# Mutations at the interface between a nanobody and a DUF5655 protein

## The starting complex

The starting design was a nanobody (VHH) that sat with all three CDR loops against a largely helical face of its target, a DUF5655 domain-containing protein from Balneolaceae. Nothing was measured: all structures and effects on binding were predicted by a model. Numbering is sequential along each chain and follows no antibody scheme.

Target sequence, possibly one domain of the protein: MGTNEEALSTAIQKLRNNLSDIARVQEWADFMGYEDPKTFGEKFHQHYNVRPHRAMVYIRLKSVARYLRDPEDYSNHHIARVHSFPGEKALNNFTNYHTGYCPTDLKTMPEEQVHALLEKLGSKIRE

Starting nanobody: QVQLQESGGGLVQAGGSLRLSCAASGTTFDFDQMGWYRQAPGKERELVAGITFFRRTYYADSVKSRFTISRDNAKNTVYLQMNSLKPEDTAVYYCAARDFLIGGEDYWGQGTQVTVSS

Structure prediction before any mutation:
């Protein structure tokens, strides 16, 4: 039986460390040792007061923004790969859908604006 | 579990320098904000300096140009370089970190005493 479930307090770091392998809540639940993703999702919501899919969006978007602005100047192909996107188009659709900005905009906008965007998104997903 | 541990406090003469460190235990931490607060006896805790994960820095007016905050992501550590210290900088200095996903001030250190003698 699946009795090796990890504590929910570790769930956010688990996702941050495995963004290239966790694209969906089911996979997140698997990494946490849950046999039933519905049970994981319910416990996650009880613990954080945020639905797991919404938390995934925030965590993934923040990591994408960090990669886009990194001095290493990673390619969009590389960023898509390490964030579990099938390609650059999926990365572009993700940023546009959730922020209204394309990857180029997120790369080049003032840091203050990115910070405000993330603060606003964090507040919105907790509604 | 995430914990913040301050170090580097102590007694120093006015005009001197100290470097505070705050280490976050755990794996990679991606806090939206990290910073330093201070509380002198009989006073409310006040912001001293903050830094975002995008390297934007903030400073209280009273410490501007004298203090520098920096961040070392490889060590999960934030630093406060304090130069030209004055007796009025005497306080307990607390490290804090905030994650916008969770909201509010999420994590606090235990504090480290800084005492500046004339």
């Amino acid at each position: 039986m699946g009795t090796n479930e990890e504590a929910l307090s570790t769930a956010i770091q688990k996702l941050r460390n495995n963004l290239s392998d966790i694209a969906r809540v089911q996979e997140w639940a698997d990494f946490m040792g849950y046999e039933d993703p519905k049970t994981f999702g319910e416990k996650f919501h009880q613990h954080y007061n945020v639905r797991p899919h919404r938390a995934m969006v925030y965590i993934r978007l923040k990591s994408v923004a960090r990669y886009l602005r990194d001095p290493e100047d990673y390619s969009n192909h590389h960023i898509a790969r390490v964030h579990s996107f099938p390609g650059e188009k999926a990365l572009n659709n993700f940023t546009n859908y959730h922020t209204g900005y394309c990857p180029t905009d997120l790369k080049t906008m003032p840091e203050e604006q990115v910070h405000a965007l993330l603060e606003k998104l964090g507040s919105k997903i907790r509604e | 579990q995430v914990q913040l541990q301050e170090s580097g406090g102590g007694l120093v003469q006015a005009g001197g320098s100290l470097r505070l460190s705050c280490a976050a235990s755990g794996t990679t931490f991606d806090f939206d904000q990290m910073g330093w607060y201070r509380q002198a006896p009989g006073k409310e805790r006040e912001l001293v300096a903050g830094i975002t994960f995008f390297r934007r820095t903030y400073y209280a007016d009273s410490v501007k140009s004298r203090f520098t905050i920096s961040r070392d992501n490889a060590k999960n550590t934030v630093y406060l370089q304090m130069n030209s210290l004055k007796p009025e900088d005497t306080a307990v200095y607390y490290c804090a970190a905030r994650d916008f996903l969770i909201g509010g001030e999420d994590y606090w250190g235990q504090g480290t005493q800084v005492t500046v003698s004339s």

CDR1 set D30 and D32 against a basic patch formed by target R16, K62 and R66. In CDR2, F53 and F54 lay against a neighboring surface running from target K62 to L118. From CDR3, F100 rested on target Y58, H115, L118 and E119, while L101 occupied a hydrophobic pocket beside it. This design served as the first lead, and each candidate was built on and compared with the current lead.

## The basic patch and the hydrophobic surfaces

The first candidate, D to I at position 30, was predicted to impair binding severely. D30 had formed a salt bridge with target R66, packed against R16 and hydrogen-bonded to K62 through its backbone. The mutant could not be placed with confidence, but a branched hydrocarbon is probably a poor neighbor for these positive charges.

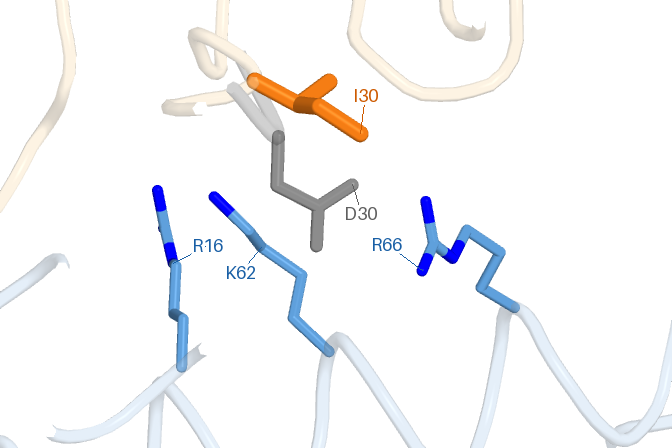
D to I at position 30 beside target R16, K62 and R66, with the old side chain in gray, the new one in orange and target residues in blue. Throughout, dashed lines are the polar contacts of just the one model drawn; only those that persist from model to model count as bonds in the text.

With D to A at position 30, computed binding also went down, though less steeply, and again no reliable pose emerged. Because even a small replacement was unfavorable, the missing carboxylate was the likely common cause, with isoleucine's bulk perhaps adding to the cost.

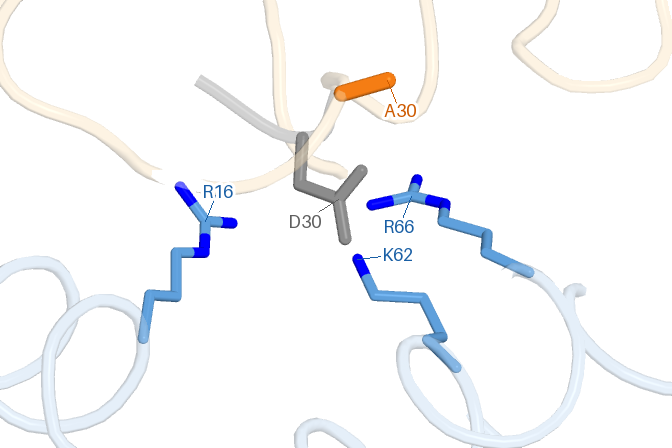
D to A at position 30, shown with target R16, K62 and R66.

Predicted affinity fell with F to L at position 31. F31 had only grazed target K62, and the mutant's placement was uncertain, so the contacts did not explain the loss. The ring may have supported the CDR1 loop from within.

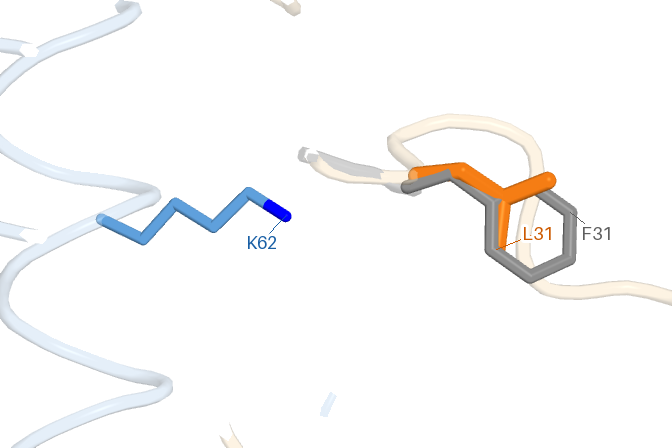
F to L at position 31, near target K62.

L to N at position 101 was predicted to diminish binding. L101 had nestled among target I12, A55, Y58, I59 and I125. No dependable complex was obtained with asparagine, whose polar amide would presumably shed water on entering this pocket and find few hydrogen-bond partners there.

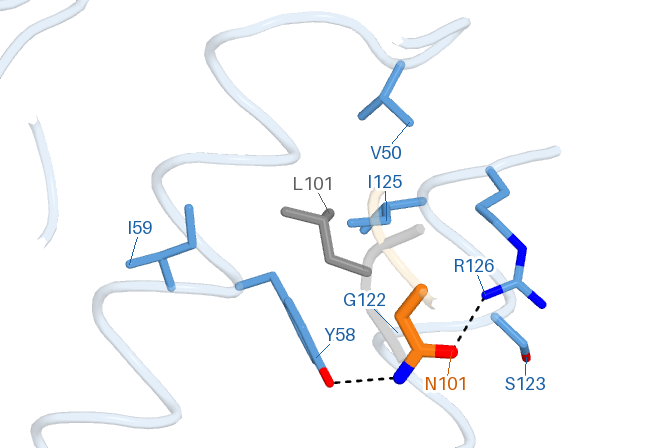
L to N at position 101, among target residues including Y58, I59 and I125.

Computed binding went down for R to F at position 55, a CDR2 residue that had merely brushed target E111. The mutant had no well-defined pose, and so marginal a contact offered little explanation. An aromatic ring may have been awkward at this edge of the interface.

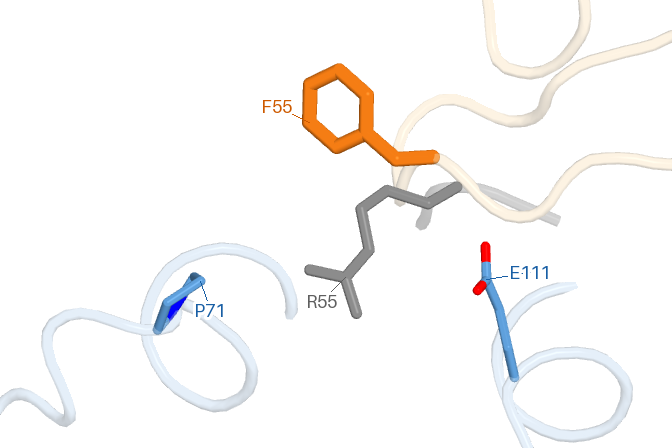
R to F at position 55, with target P71 and E111.

Next door, F to T at position 54 was predicted to impair binding. F54 had covered target A65, V114 and L118 and lain against R69 and E111. The model could not position the mutant securely; threonine was probably too small and polar to cover the same surface.

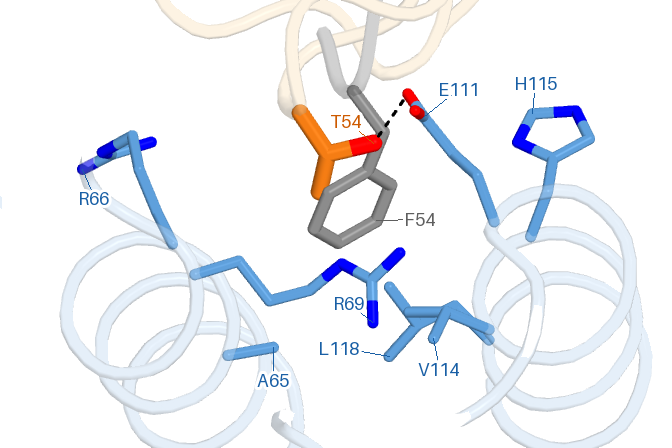
F to T at position 54, facing target residues including A65, R69, V114 and L118.

D to Y at position 32 made predicted affinity fall sharply, leaving no trustworthy pose. D32 had paired a hydrogen bond to target Y58 with a salt bridge to K62. Tyrosine lacks the charge and was likely too large to reproduce that compact arrangement.

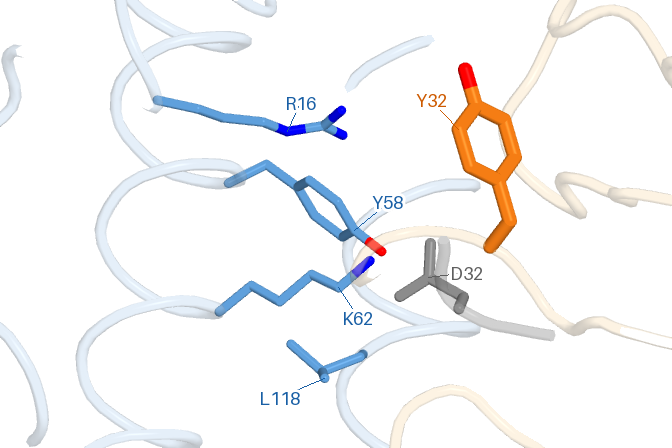
D to Y at position 32, laid onto the earlier design's pose, with target R16, Y58, K62 and L118.

For L to I at position 101, computed binding went down and the docking was unresolved. Isoleucine matches leucine in size and hydrophobicity but branches closer to the backbone. Taken with the asparagine result, this suggested that the pocket around target Y58 and I59 selected for shape as well as nonpolar character. The starting design remained the current lead.

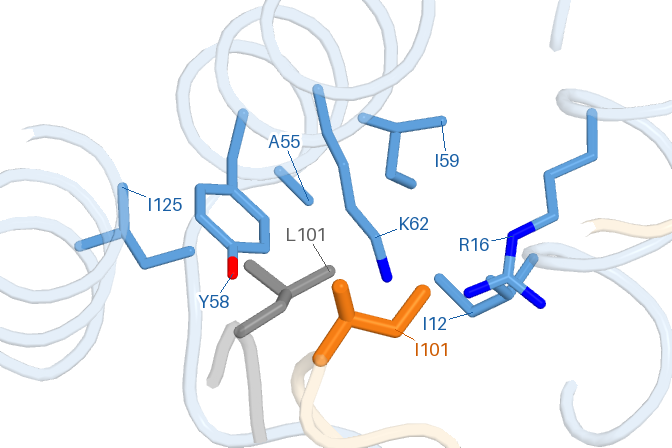
L to I at position 101, with target residues including I12, A55, Y58, I59 and I125.

## The CDR2 turn and the flank of CDR3

G to S at position 103 was predicted to improve binding, and this candidate became the current lead. Like the glycine, S103 made only glancing contact with target R126. Elsewhere, binder T52 gained a hydrogen bond to target E111 and binder R56 packed against the same residue, while binder L101 lost contact with target I12. The benefit may have been indirect, with serine restricting CDR3 and adjusting how the nanobody sat.

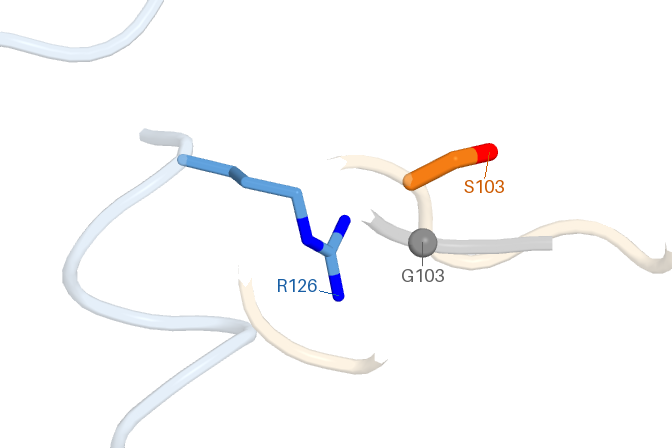
G to S at position 103, next to target R126.

A large fall in predicted affinity followed F to K at position 54. No convincing pose was found. Lysine would remove the ring from target A65, V114 and L118 and bring a positive charge close to R69, which plausibly made it costlier than threonine.

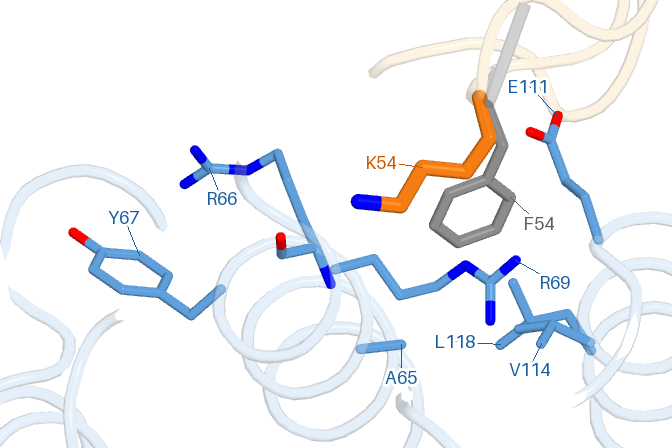
F to K at position 54, overlaid on the earlier design's pose, with target residues including A65, R66, R69 and L118.

Computed binding went up with R to G at position 55, and the mutation was carried forward. The arginine's faint contact with target E111 disappeared and G55 made no persistent contact of its own, but binder F54 now packed against target R66, and binder D30 against target R16. Glycine can adopt backbone angles that are strained for both arginine and phenylalanine, so it may have let the turn seat F54 more comfortably.

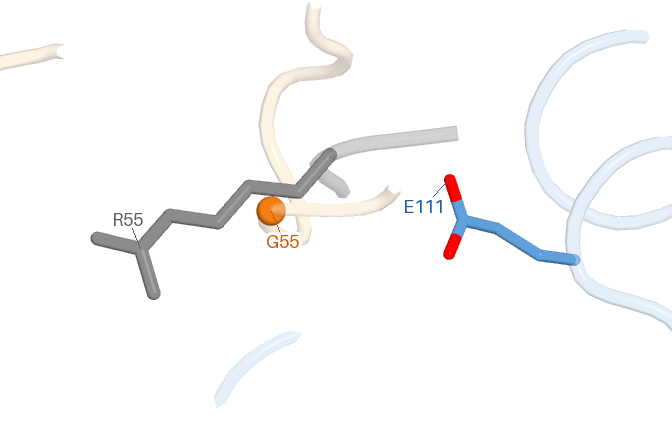
R to G at position 55, near target E111.

## The central contacts and the rim around target E111

Combining F to V at position 100 with L to K at position 101 was predicted to diminish binding greatly. F100 had packed against target Y58, L118 and E119, with a backbone hydrogen bond to R126, and L101 had filled the adjacent pocket. The double mutant yielded no credible complex. A smaller side chain at the first site and a buried charge at the second could each have been harmful, and their effects were not separated.

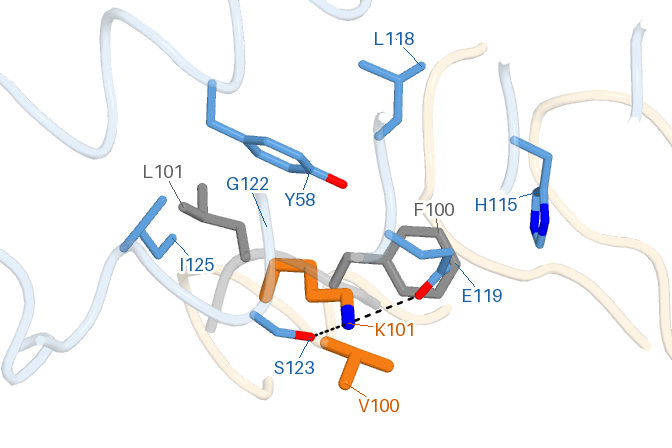
F to V at position 100 and L to K at position 101, with target residues including Y58, I59, L118 and I125.

Computed binding went down steeply for T to I at position 52 together with R to G at position 56. I52 kept the threonine's packing on target H115 but could only rest against E111, without the hydrogen bond. G56 reached target E111 through its backbone, giving up the arginine's packing there and its salt bridge to E112. The pose also shifted, and binder T28 and F29 lost contacts with target I12, Q13 and R16. Either mutation could have caused this disturbance of CDR1.

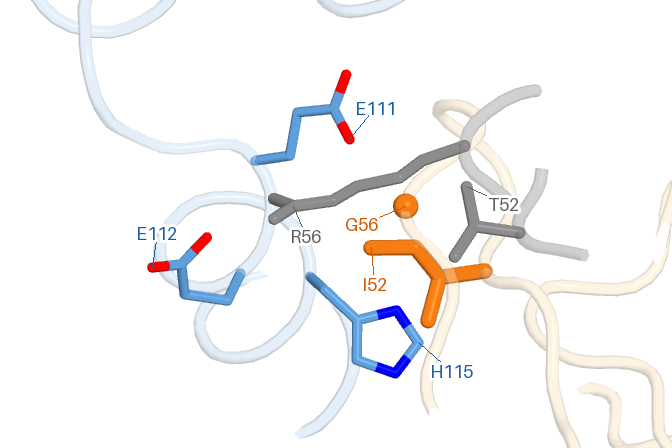
T to I at position 52 and R to G at position 56, with target E111, E112 and H115.

D to P at position 32 was predicted to impair binding heavily, and its pose could not be established. Like tyrosine, proline lacks the carboxylate that had engaged target Y58 and K62, the simplest explanation for both results. Its ring may also have distorted the loop.

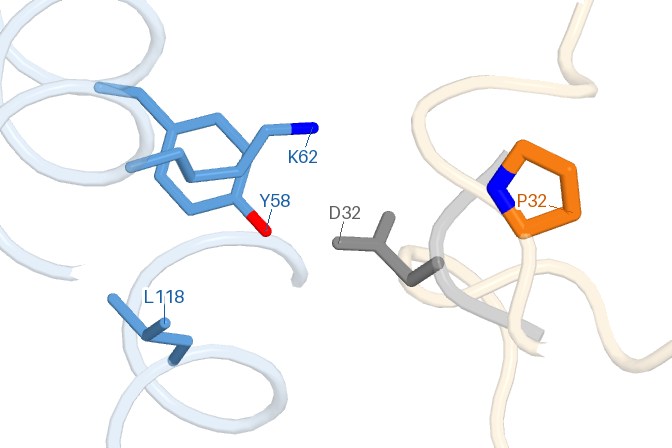
D to P at position 32, beside target Y58, K62 and L118.

Predicted affinity rose with F to Y at position 100, which passed into the current lead. Y100 preserved the packing on target Y58, L118 and E119 and the backbone hydrogen bond to R126, and it added both packing and a hydrogen bond with H115. The hydroxyl apparently found a polar partner at no cost to the ring's fit.

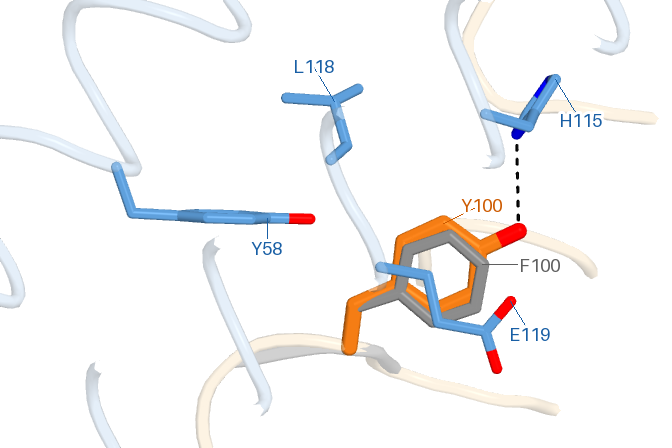
F to Y at position 100, with target Y58, H115, L118 and E119.

With F to R at position 54, computed binding went far down. In the current lead, F54 had been surrounded by target A65, R66, E111, V114, H115 and L118, whereas the mutant had no reliable placement. As with lysine, the loss of the ring was probably compounded by repulsion from target R66 and R69.

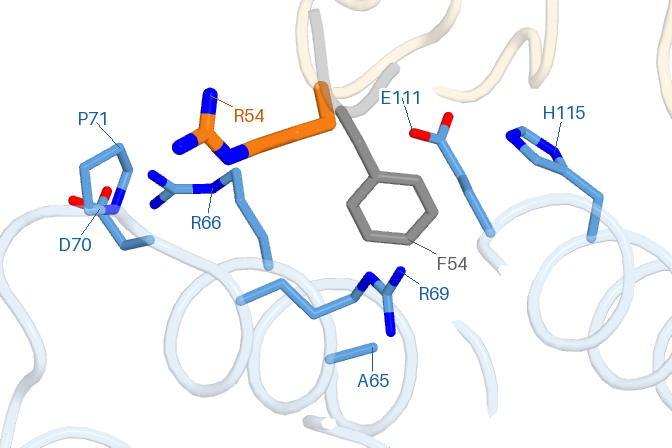
F to R at position 54, superimposed on the earlier design's pose, with target residues including A65, R66, R69 and H115.

R to S at position 56, made together with D to F at position 106, was predicted to boost binding, and both mutations were kept. R56 had by then only packed against target E111, and S56 formed a hydrogen bond with it. Neither residue at position 106 held a lasting contact with the target. Meanwhile, binder D30 exchanged a salt bridge with target R16 for one with K62. The serine's bond was a plausible contributor, but an indirect effect of F106 could not be excluded.

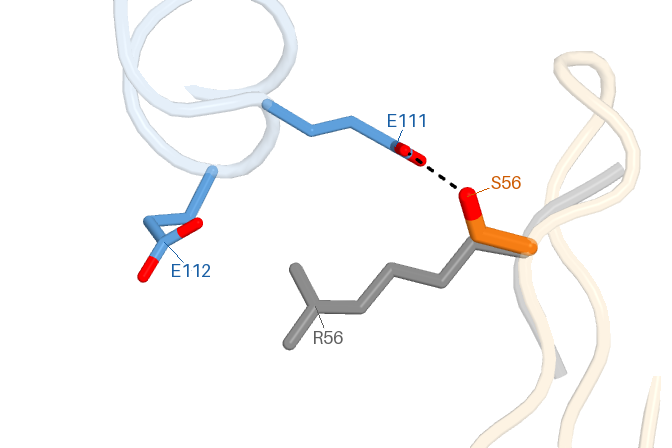
R to S at position 56, with target E111 and E112.

## The final complex

The best design overall carried G55, S56, Y100, S103 and F106. Its predicted affinity was far above that of the starting nanobody, and its interface was modelled with confidence.

Final nanobody: QVQLQESGGGLVQAGGSLRLSCAASGTTFDFDQMGWYRQAPGKERELVAGITFFGSTYYADSVKSRFTISRDNAKNTVYLQMNSLKPEDTAVYYCAARDYLISGEFYWGQGTQVTVSS

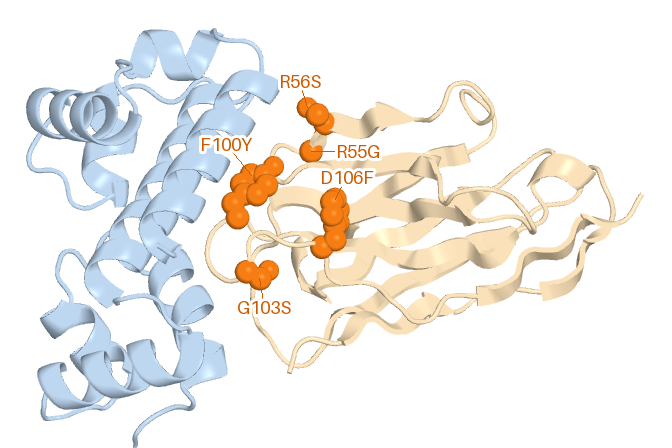
The whole final complex, with the target in pale blue, the nanobody in pale orange and side chains that differ from the start as orange spheres.

## What the predictions favored for this target

The predictions favored a binder that combined acidic and hydrophobic anchors. Binder positions 30 and 32 called for aspartates facing the basic patch around target K62, with D32 also bonding to target Y58. Position 54 was best served by phenylalanine over target A65 and V114, and position 101 by leucine in the pocket of target A55, Y58, I59 and I125. At position 100, tyrosine supplied both an aromatic surface and a hydrogen bond to target H115.

Around these anchors, the favored residues were phenylalanine at binder position 31, glycine at 55 and serine at 103, probably for their effects on loop shape. Small hydroxyl side chains at 52 and 56 suited target E111, although both positions were changed only in double mutants.

The changes to avoid, according to the predictions, were removing either CDR1 carboxylate, placing a positive or small polar side chain at binder position 54, putting an aromatic ring at 55, and giving position 101 a polar residue or even a differently branched hydrophobic one.